Designing an antibody Fv against a Microbacteriaceae nucleotidyltransferase

Target, the nucleotidyltransferase (possibly one domain of it): MSISYTAEAVTLWVDDDVPSRMVWNGRRWRVSDMPTPLEDLAWSRVTHPPMIRGWRFQATNELGVSFVFDVIWSVSDREWSLVRVYD

Starting Fv, with heavy chain (HC) and light chain (LC) each numbered sequentially: VH: QVHLVQSGSELKKPGASVKVSCKASGYDFTLYSMKWVRQAPGQGLEWMGWIDDWFGRPAYAQGFTGRFVFSLDTSVDTAFLEISSLKTEDTGIYYCATTEPYKETSPDAKRIPKHVWGRGTLVTVSS VL: QSVLTQPPSASGTPGQSVNISCSGSSSNIGKFFVYWYQQLPGTAPKLLIYRDDKRPSGVPDRFSGSKSDTSASLAISGLRSEDEADYYCATRDISLKGKLFGGGTKLTVL

A model of the two together, with the target as the first chain:
Amino acid sequence: MSISYTAEAVTLWVDDDVPSRMVWNGRRWRVSDMPTPLEDLAWSRVTHPPMIRGWRFQATNELGVSFVFDVIWSVSDREWSLVRVYD
Amino acid sequence: QVHLVQSGSELKKPGASVKVSCKASGYDFTLYSMKWVRQAPGQGLEWMGWIDDWFGRPAYAQGFTGRFVFSLDTSVDTAFLEISSLKTEDTGIYYCATTEPYKETSPDAKRIPKHVWGRGTLVTVSS
Amino acid sequence: QSVLTQPPSASGTPGQSVNISCSGSSSNIGKFFVYWYQQLPGTAPKLLIYRDDKRPSGVPDRFSGSKSDTSASLAISGLRSEDEADYYCATRDISLKGKLFGGGTKLTVL
């Protein structure tokens, strides 16, 4: 498994409060696992959890290629940023 | 406004097949996903999986990876559930449901999710 | 083991309050938002609560949700006869590829 680091902007769609779709590198990616919040502890301890600002998920493109992606909300750029790709 | 119209009740014998339709209006199939939920008589709700038009590939919950096939016909905005080799335990109400995926422009943005359900299709399998 | 446990039934009289519990684990309620659905007799489920404690448009504020660690609760105050329905909690689970529903609670208003 190799890890690539990037800071590329992505378009992220959310369905029922978890990522469901992403557009990256000119391709459509469908989330194909259960996304995991990158800051797990915040979710288990609060009655009003903070909004999730980072996700790890597997997604699959039309060609059947799958990677695991880490995406975070960039406060400074006001956009979702793909920060790591695991193939 | 999103509206889902499901096909009528079906009475089948074991071993037959059934195809339930779910016609959608008021939404763009390229953005929405169609979800399927089963409810056996007198029982609770059971998640079956979903399909969307990004690749037309269904995702099935555990236990629904065999005789159950989801498909779409985007030319008529209709989703289908096909169940082959019907068994009596397949008897139940089958709901289609959709939620509106939204483009996340900020994790702090307030959005009220739209959850829309069809009225259900009763499938009865008896000999 | 991915199970959301609800009491099979609950009851109250008009004007009373009732709570319906939903017990899960760190793999589901402890990581993801909880949803509640109301299913009136003979009808499809309807979203009642999302993101643990938020109400969609058109849901009266006498319905409220809460979550603590791995458990969630639906509270209904000022019970009315039209609240007689089945209530389901739902959430996502790390090990599942979709939603996990509780077994449902039949609420009777006497």

All complexes here are computer models, and all binding outcomes are predictions drawn from them, not measurements.

Problem: HC R57K, LC Y35L and LC L96M together would impair recognition of the target. True?

Solution: Not true; predicted recognition stays steady. HC K57 keeps the backbone hydrogen bond to target R30, and LC M96, like the leucine, only grazes target M34. LC L35 loses the tyrosine's hydrogen bonds to target D16 and D17, with no evident net cost. The starting design remains the baseline.

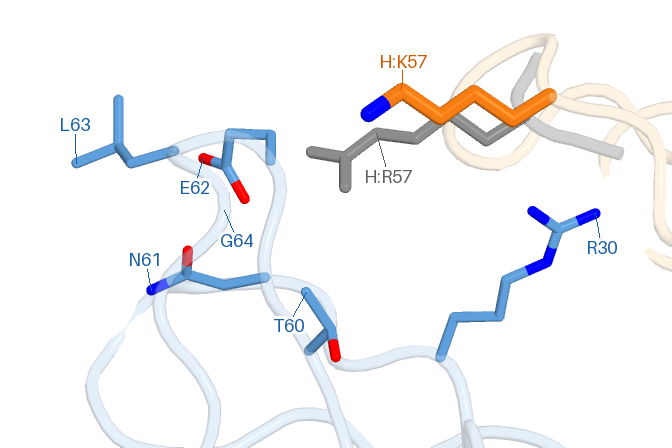
HC R57K near target R30 and T60, with the old side chain gray, the new one orange and target residues blue. Here and below, any dashes link polar atoms that lie close in one sampled model; only those that persist from model to model count as bonds in the text.

Problem: Is HC F55Y worth making?

Solution: Not for binding; no change is expected. The ring still rests against target N61 and E62 but leaves R28 and R30, and the added hydroxyl finds no partner. The baseline stands.

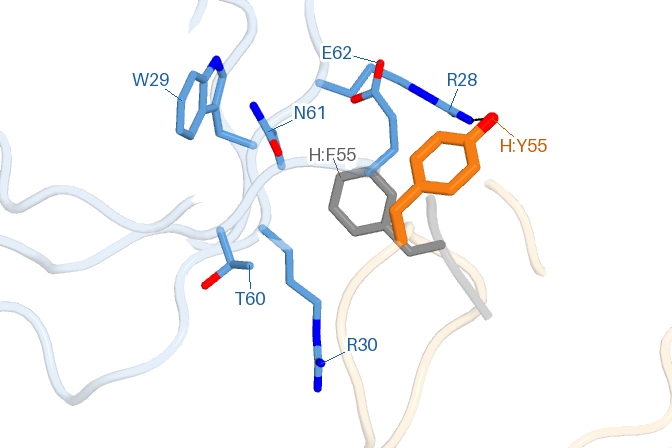
HC F55Y with target R28, R30, N61 and E62.

Problem: Do HC T30V, D52E and A59L disrupt association with the target?

Solution: No, modelled association is essentially unaffected. HC E52 keeps the salt bridge to target R30 but loses the one to R21. HC V30 also lets go of target R21, and HC 59 makes no lasting contact either way. None is kept.

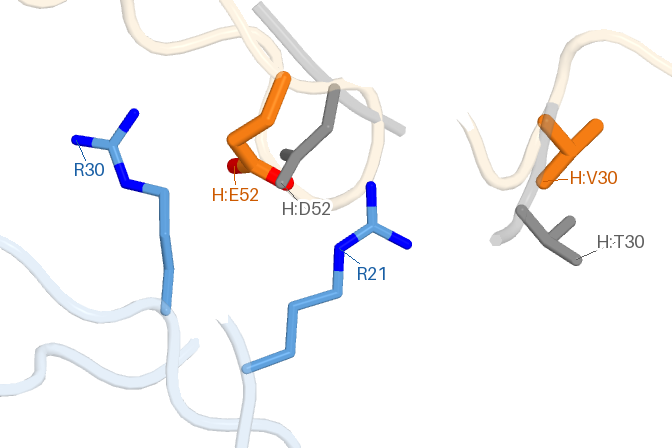
HC D52E and T30V with target R21 and R30.

Problem: Sort the candidate with HC L31Y, LC R51E and LC R92F: stronger binder, weaker binder, or no change?

Solution: A weaker binder is predicted, with no reliable pose, so the baseline stays. LC R51 forms a salt bridge with target D17, which glutamate would plausibly repel. However, the contacts of HC L31 with target R21 and of LC R92 with target V18 and M34 are also at stake.

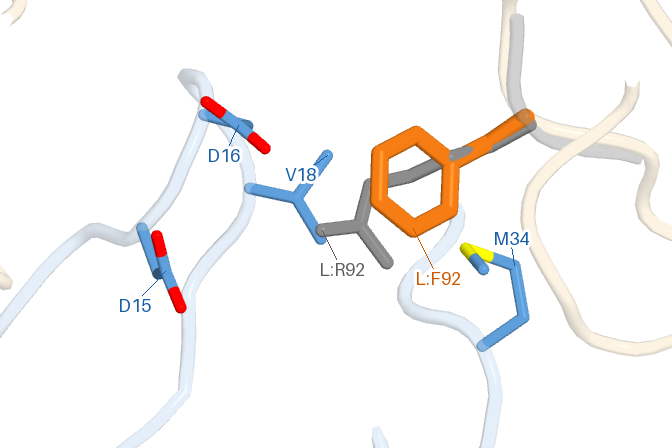
LC R92F with target D16, V18 and M34.

Problem: HC W54Y with LC F33S would impair recognition. True?

Solution: Not true; recognition is predicted to improve. The tryptophan lies against target R21, V23, R28 and W29, whereas the smaller tyrosine hydrogen-bonds to R28 and packs against R28 and R30. LC S33 gives up packing on target D17, W43 and P49, and a few HC bonds to target R21 and D15 also go. These contacts do not readily explain the gain. Both mutations enter the baseline.

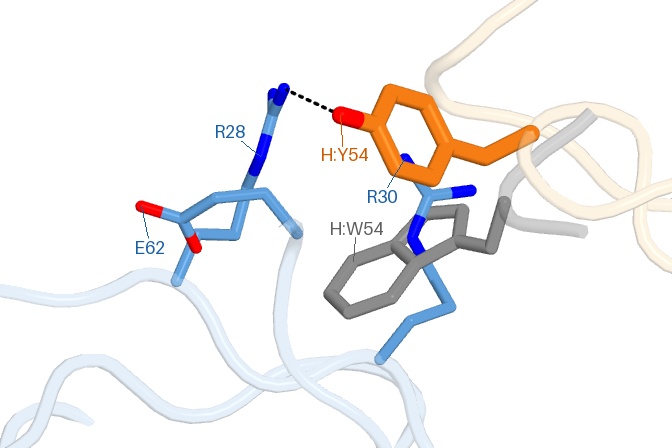
HC W54Y with target R28, R30 and E62, the old binder overlaid on the new pose.

Problem: Are HC D52M, T99L and K110T worth making?

Solution: Probably not; predicted binding falls sharply, and no pose is trustworthy. Methionine cannot replace the salt bridge from HC D52 to target R30, nor leucine the hydrogen bond from HC T99 to target D15. Either loss could matter, while HC K110 only brushes target D17. All are dropped.

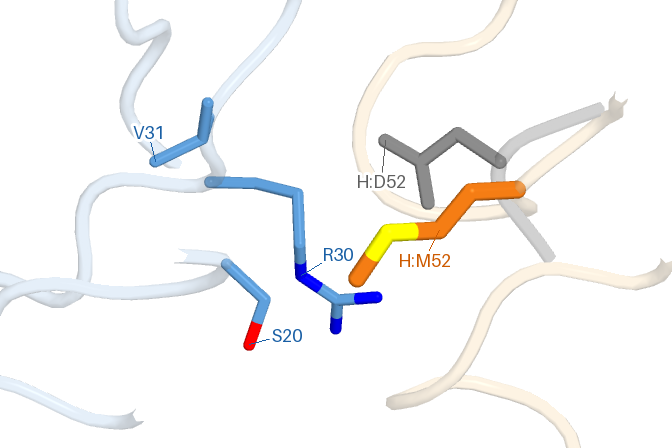
HC D52M overlaid on the earlier pose, with target S20, R30 and V31.

Problem: Does HC E104L disrupt association?

Solution: No, modelled association is promoted. Leucine preserves the backbone hydrogen bonds with target L12 and W80, and packs on W80 as well as V14. This nonpolar patch probably suits it better than a charged glutamate. Elsewhere, HC D108 loses its salt bridge to target R53, while LC K31 gains one to target E39. HC E104L joins the baseline.

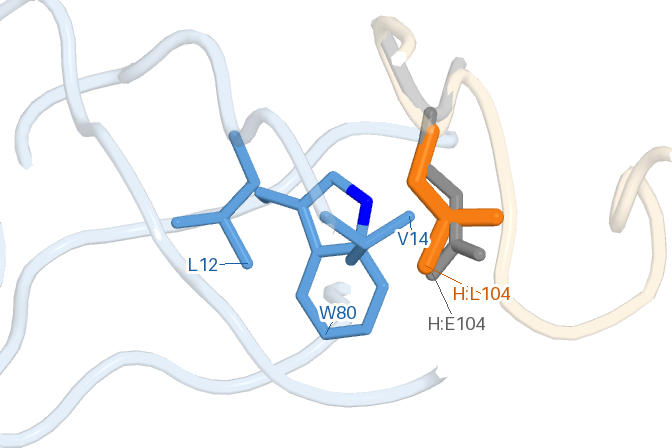
HC E104L with target L12, V14 and W80.

Problem: Sort HC D53Y with P107K: stronger, weaker, or no change?

Solution: Much weaker, by prediction, and without a dependable pose. HC D53 has no lasting contact, but HC P107 nestles among target M51, R53, W73 and W80. A long, positive lysine seems ill suited to that largely nonpolar site beside an arginine. The baseline holds.

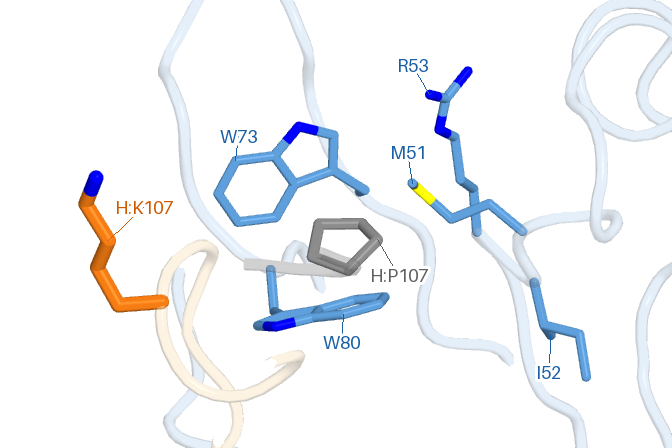
HC P107K overlaid on the earlier pose, with target M51, R53, W73 and W80.

Problem: HC R57H, HC P107E and LC R92M would impair recognition. True?

Solution: True; predicted recognition is badly impaired. HC E107 gains a salt bridge to target R53 but forfeits the proline's packing, probably a poor trade. LC M92 keeps target M34 while losing D15 and V18, and HC H57 settles against target T60. None is kept.

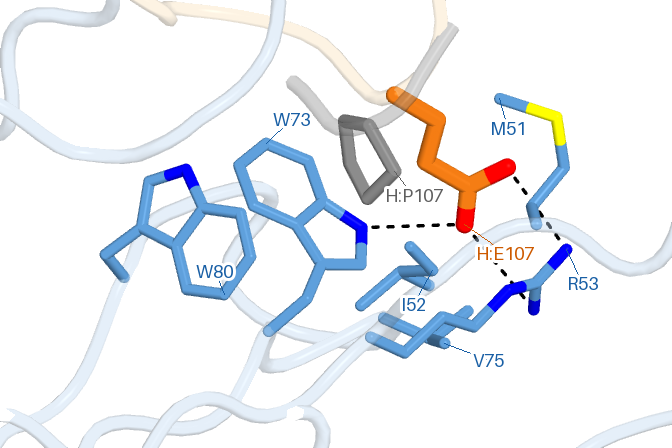
HC P107E with target M51, R53, W73 and W80.

Problem: Are HC L31D, LC F32Y and LC R92E worth making?

Solution: Probably, yes; a gain in binding is predicted. Where leucine merely skims the target's arginines, HC D31 forms salt bridges with R21 and R28. LC Y32 extends its packing from target P37 to V18 and M34, and hydrogen-bonds to the P35 backbone. LC E92 loses its hydrogen bond to target D15 and sits near the like-charged D16, so it may be a passenger. All three enter the baseline, their separate contributions unknown.

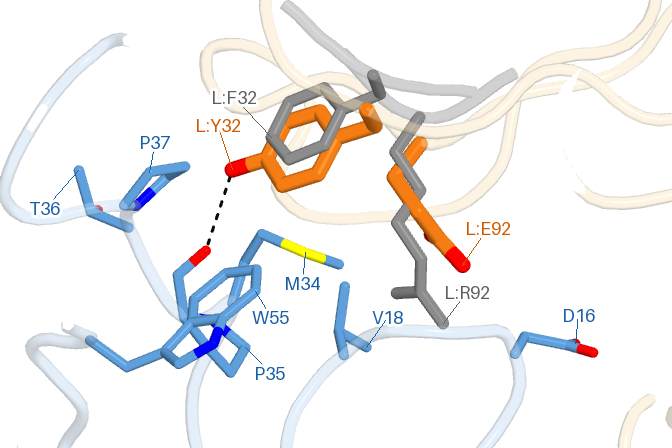
LC F32Y and R92E with target D16, V18, M34, P35 and P37.

Problem: Do HC Y32P, HC T105N and LC D93E disrupt association?

Solution: No, modelled association hardly changes. All three positions make only glancing contact before and after, which may explain their tolerance. The baseline stays.

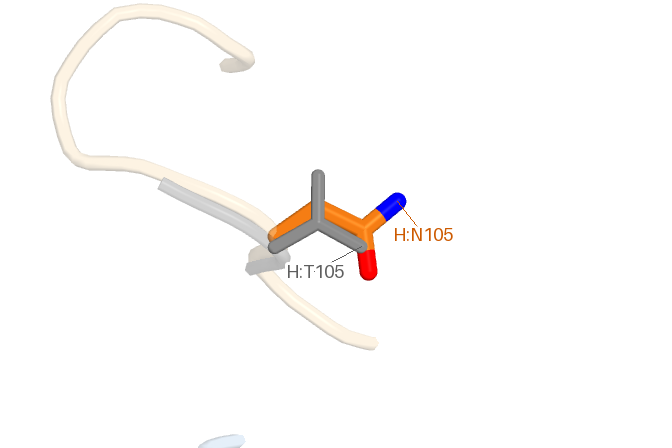
HC T105N, with no target residue close enough to draw.

Problem: Sort HC F55L with LC K97D: stronger, weaker, or no change?

Solution: No change is predicted. HC L55 still packs on target R30 and E62, exchanging N61 for T60, so an aromatic ring seems optional here. LC D97 gains contact with target D33 and a hydrogen bond to the M34 backbone. Neither is kept.

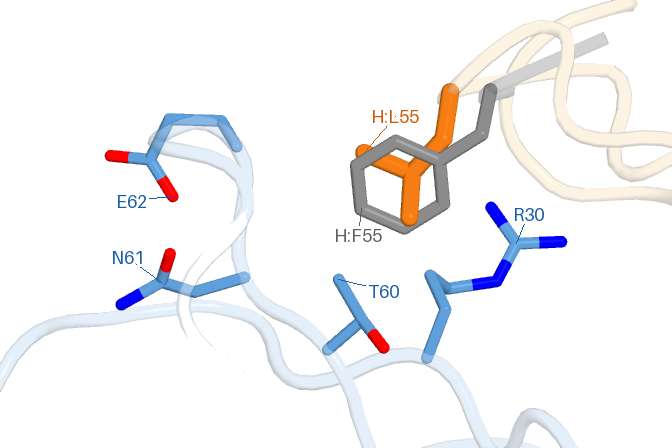
HC F55L with target R30, T60, N61 and E62.

Problem: HC K35G, Y102I and P107G would impair recognition. True?

Solution: True; predicted recognition suffers greatly, and the pose shifts. The glycines remove the salt bridges from HC K35 to target D15 and D16 and the packing of HC P107. HC I102 no longer pairs with the backbone of target V14. With several likely anchors gone together, none can be singled out. The baseline holds.

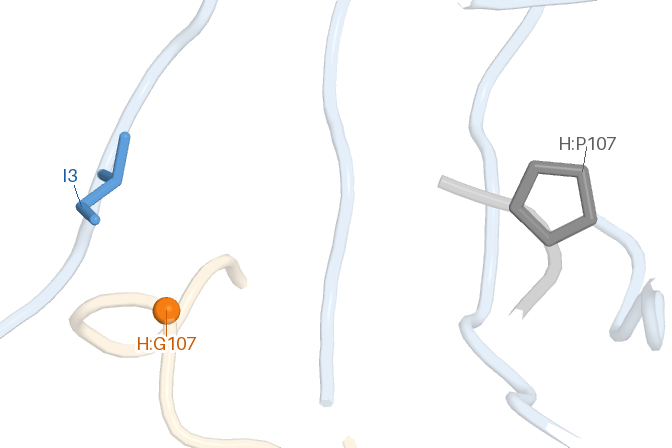
HC P107G with target I3, the old binder overlaid on the new pose.

Problem: Is HC D53T worth making?

Solution: Not for binding; no change is expected. Neither side chain holds a contact with the target, and the mutation is set aside.

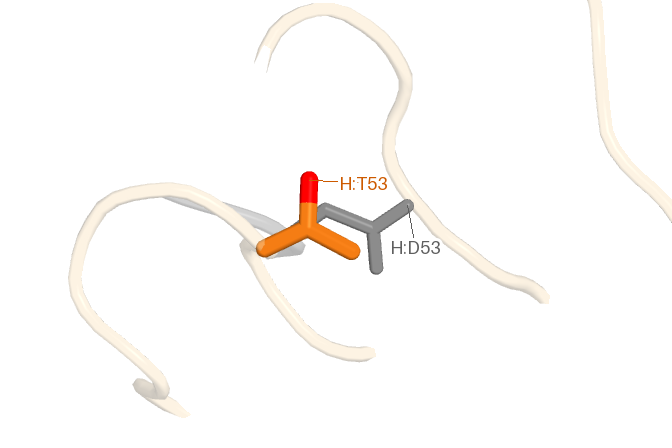
HC D53T, with no target residue close enough to draw.

Problem: Does LC K97D alone disrupt association?

Solution: No, modelled association is unaffected. Aspartate again reaches target D33 and the M34 backbone, which lysine hardly engages. Perhaps bringing two acids together offsets the hydrogen bond. The baseline stays.

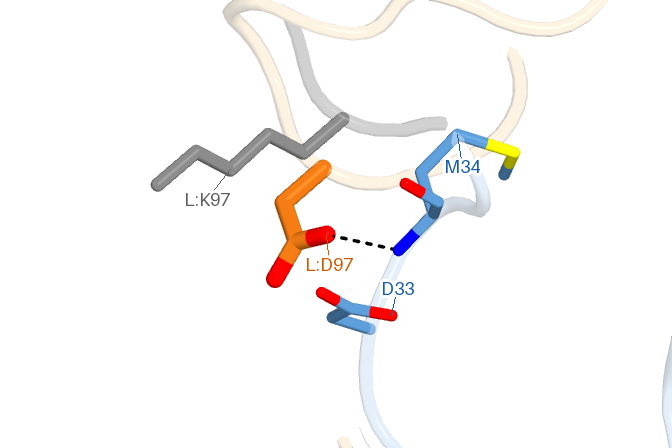
LC K97D with target D33 and M34.

Problem: Sort HC Y54F, T105D and P107A: stronger, weaker, or no change?

Solution: Weaker, by prediction. HC F54 keeps packing on target R28 and adds R30, while HC 105 stays peripheral. HC A107 retains only target W73, losing M51, R53 and W80, which makes it the likeliest cause. None is kept.

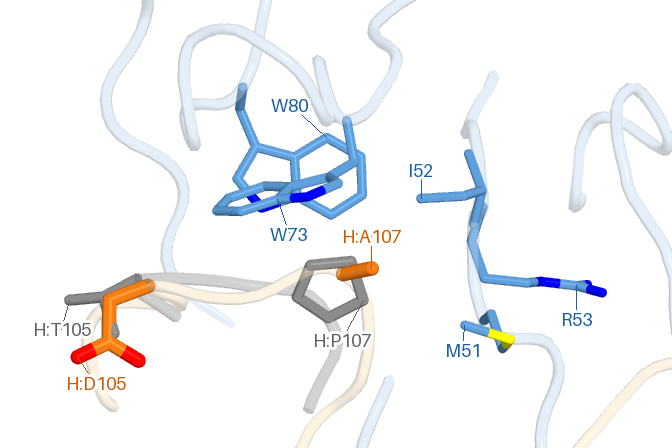
HC P107A and T105D with target M51, R53, W73 and W80.

Problem: HC D52P, HC L104Y and LC S26D would impair recognition. True?

Solution: True; a large loss is predicted. HC Y104 preserves the leucine's contacts and adds packing on target L12, and LC 26 stays out of contact. Suspicion falls on HC P52, which loses the salt bridge to target R30, while neighbouring HC Y54 and F55 lose packing too. All are dropped.

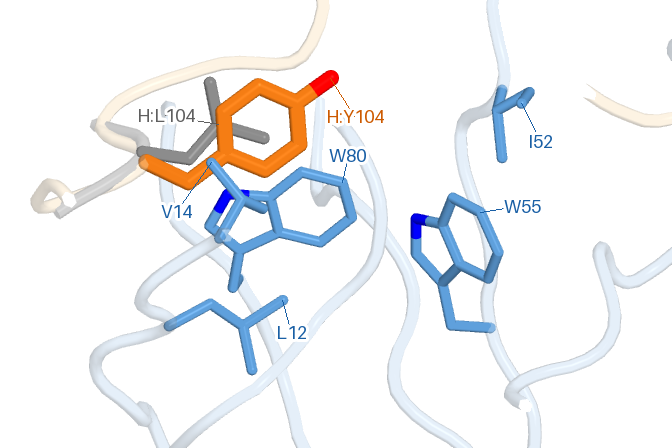
HC L104Y with target L12, V14, W55 and W80.

Problem: Are HC D31Q, F55I and Y102F worth making?

Solution: Probably not; binding is predicted to fall. HC Q31 offers target R21 and R28 hydrogen bonds in place of salt bridges, and HC I55 trades target R30, N61 and E62 for T60 alone. Either could be responsible, since HC F102 keeps its hold on target V14. The baseline stands.

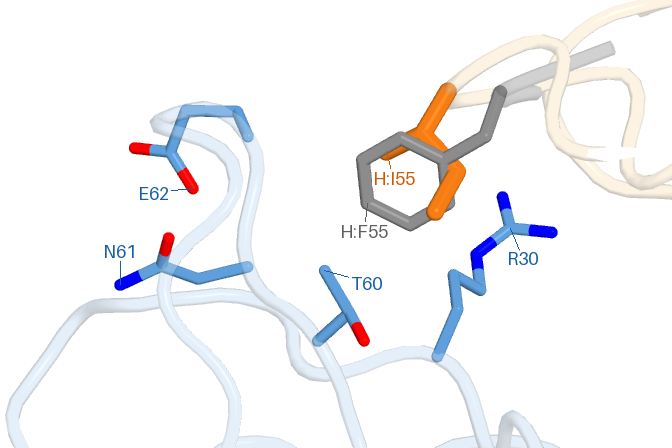
HC F55I with target R30, T60, N61 and E62.

The best design carries HC L31D, W54Y and E104L with LC F32Y, F33S and R92E. Its interface is modelled with confidence, and it is predicted to bind far better than the starting Fv.

Final sequence: VH: QVHLVQSGSELKKPGASVKVSCKASGYDFTDYSMKWVRQAPGQGLEWMGWIDDYFGRPAYAQGFTGRFVFSLDTSVDTAFLEISSLKTEDTGIYYCATTEPYKLTSPDAKRIPKHVWGRGTLVTVSS VL: QSVLTQPPSASGTPGQSVNISCSGSSSNIGKYSVYWYQQLPGTAPKLLIYRDDKRPSGVPDRFSGSKSDTSASLAISGLRSEDEADYYCATEDISLKGKLFGGGTKLTVL

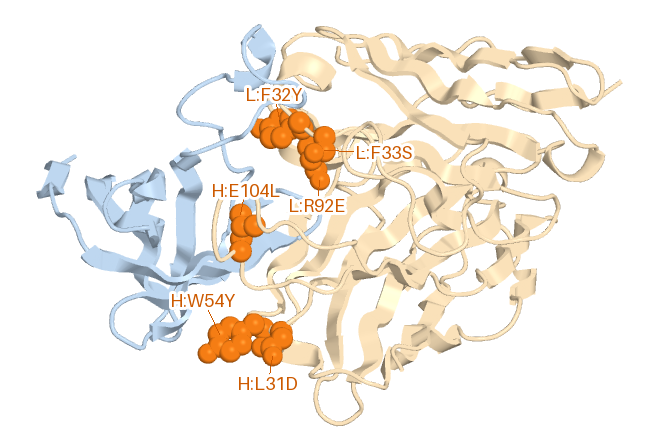
The final complex, with the target pale blue, the binder pale orange and side chains that differ from the start as orange spheres.

The predictions favor an HC CDR3 that pairs its backbone with target L12 and V14, places a nonpolar leucine at HC 104 against target V14 and W80, and keeps proline at HC 107 among target M51, R53, W73 and W80. They favor acids at HC 31 and 52 facing target R21, R28 and R30, with tyrosine at HC 54 and phenylalanine, tyrosine or leucine at HC 55. The target's acidic D15 to D17 stretch is met by positive HC K35, LC R51 and LC K99, while LC Y32 covers target V18, M34 and P37.

The models argue against replacing HC P107 or removing the charge at HC 52, since every such candidate fares worse, though always alongside other mutations. Losing the charge at HC 31 or 35, or reversing it at LC 51, also looks risky. Extra contacts at the rim, as from LC K97D, need not bring any predicted gain.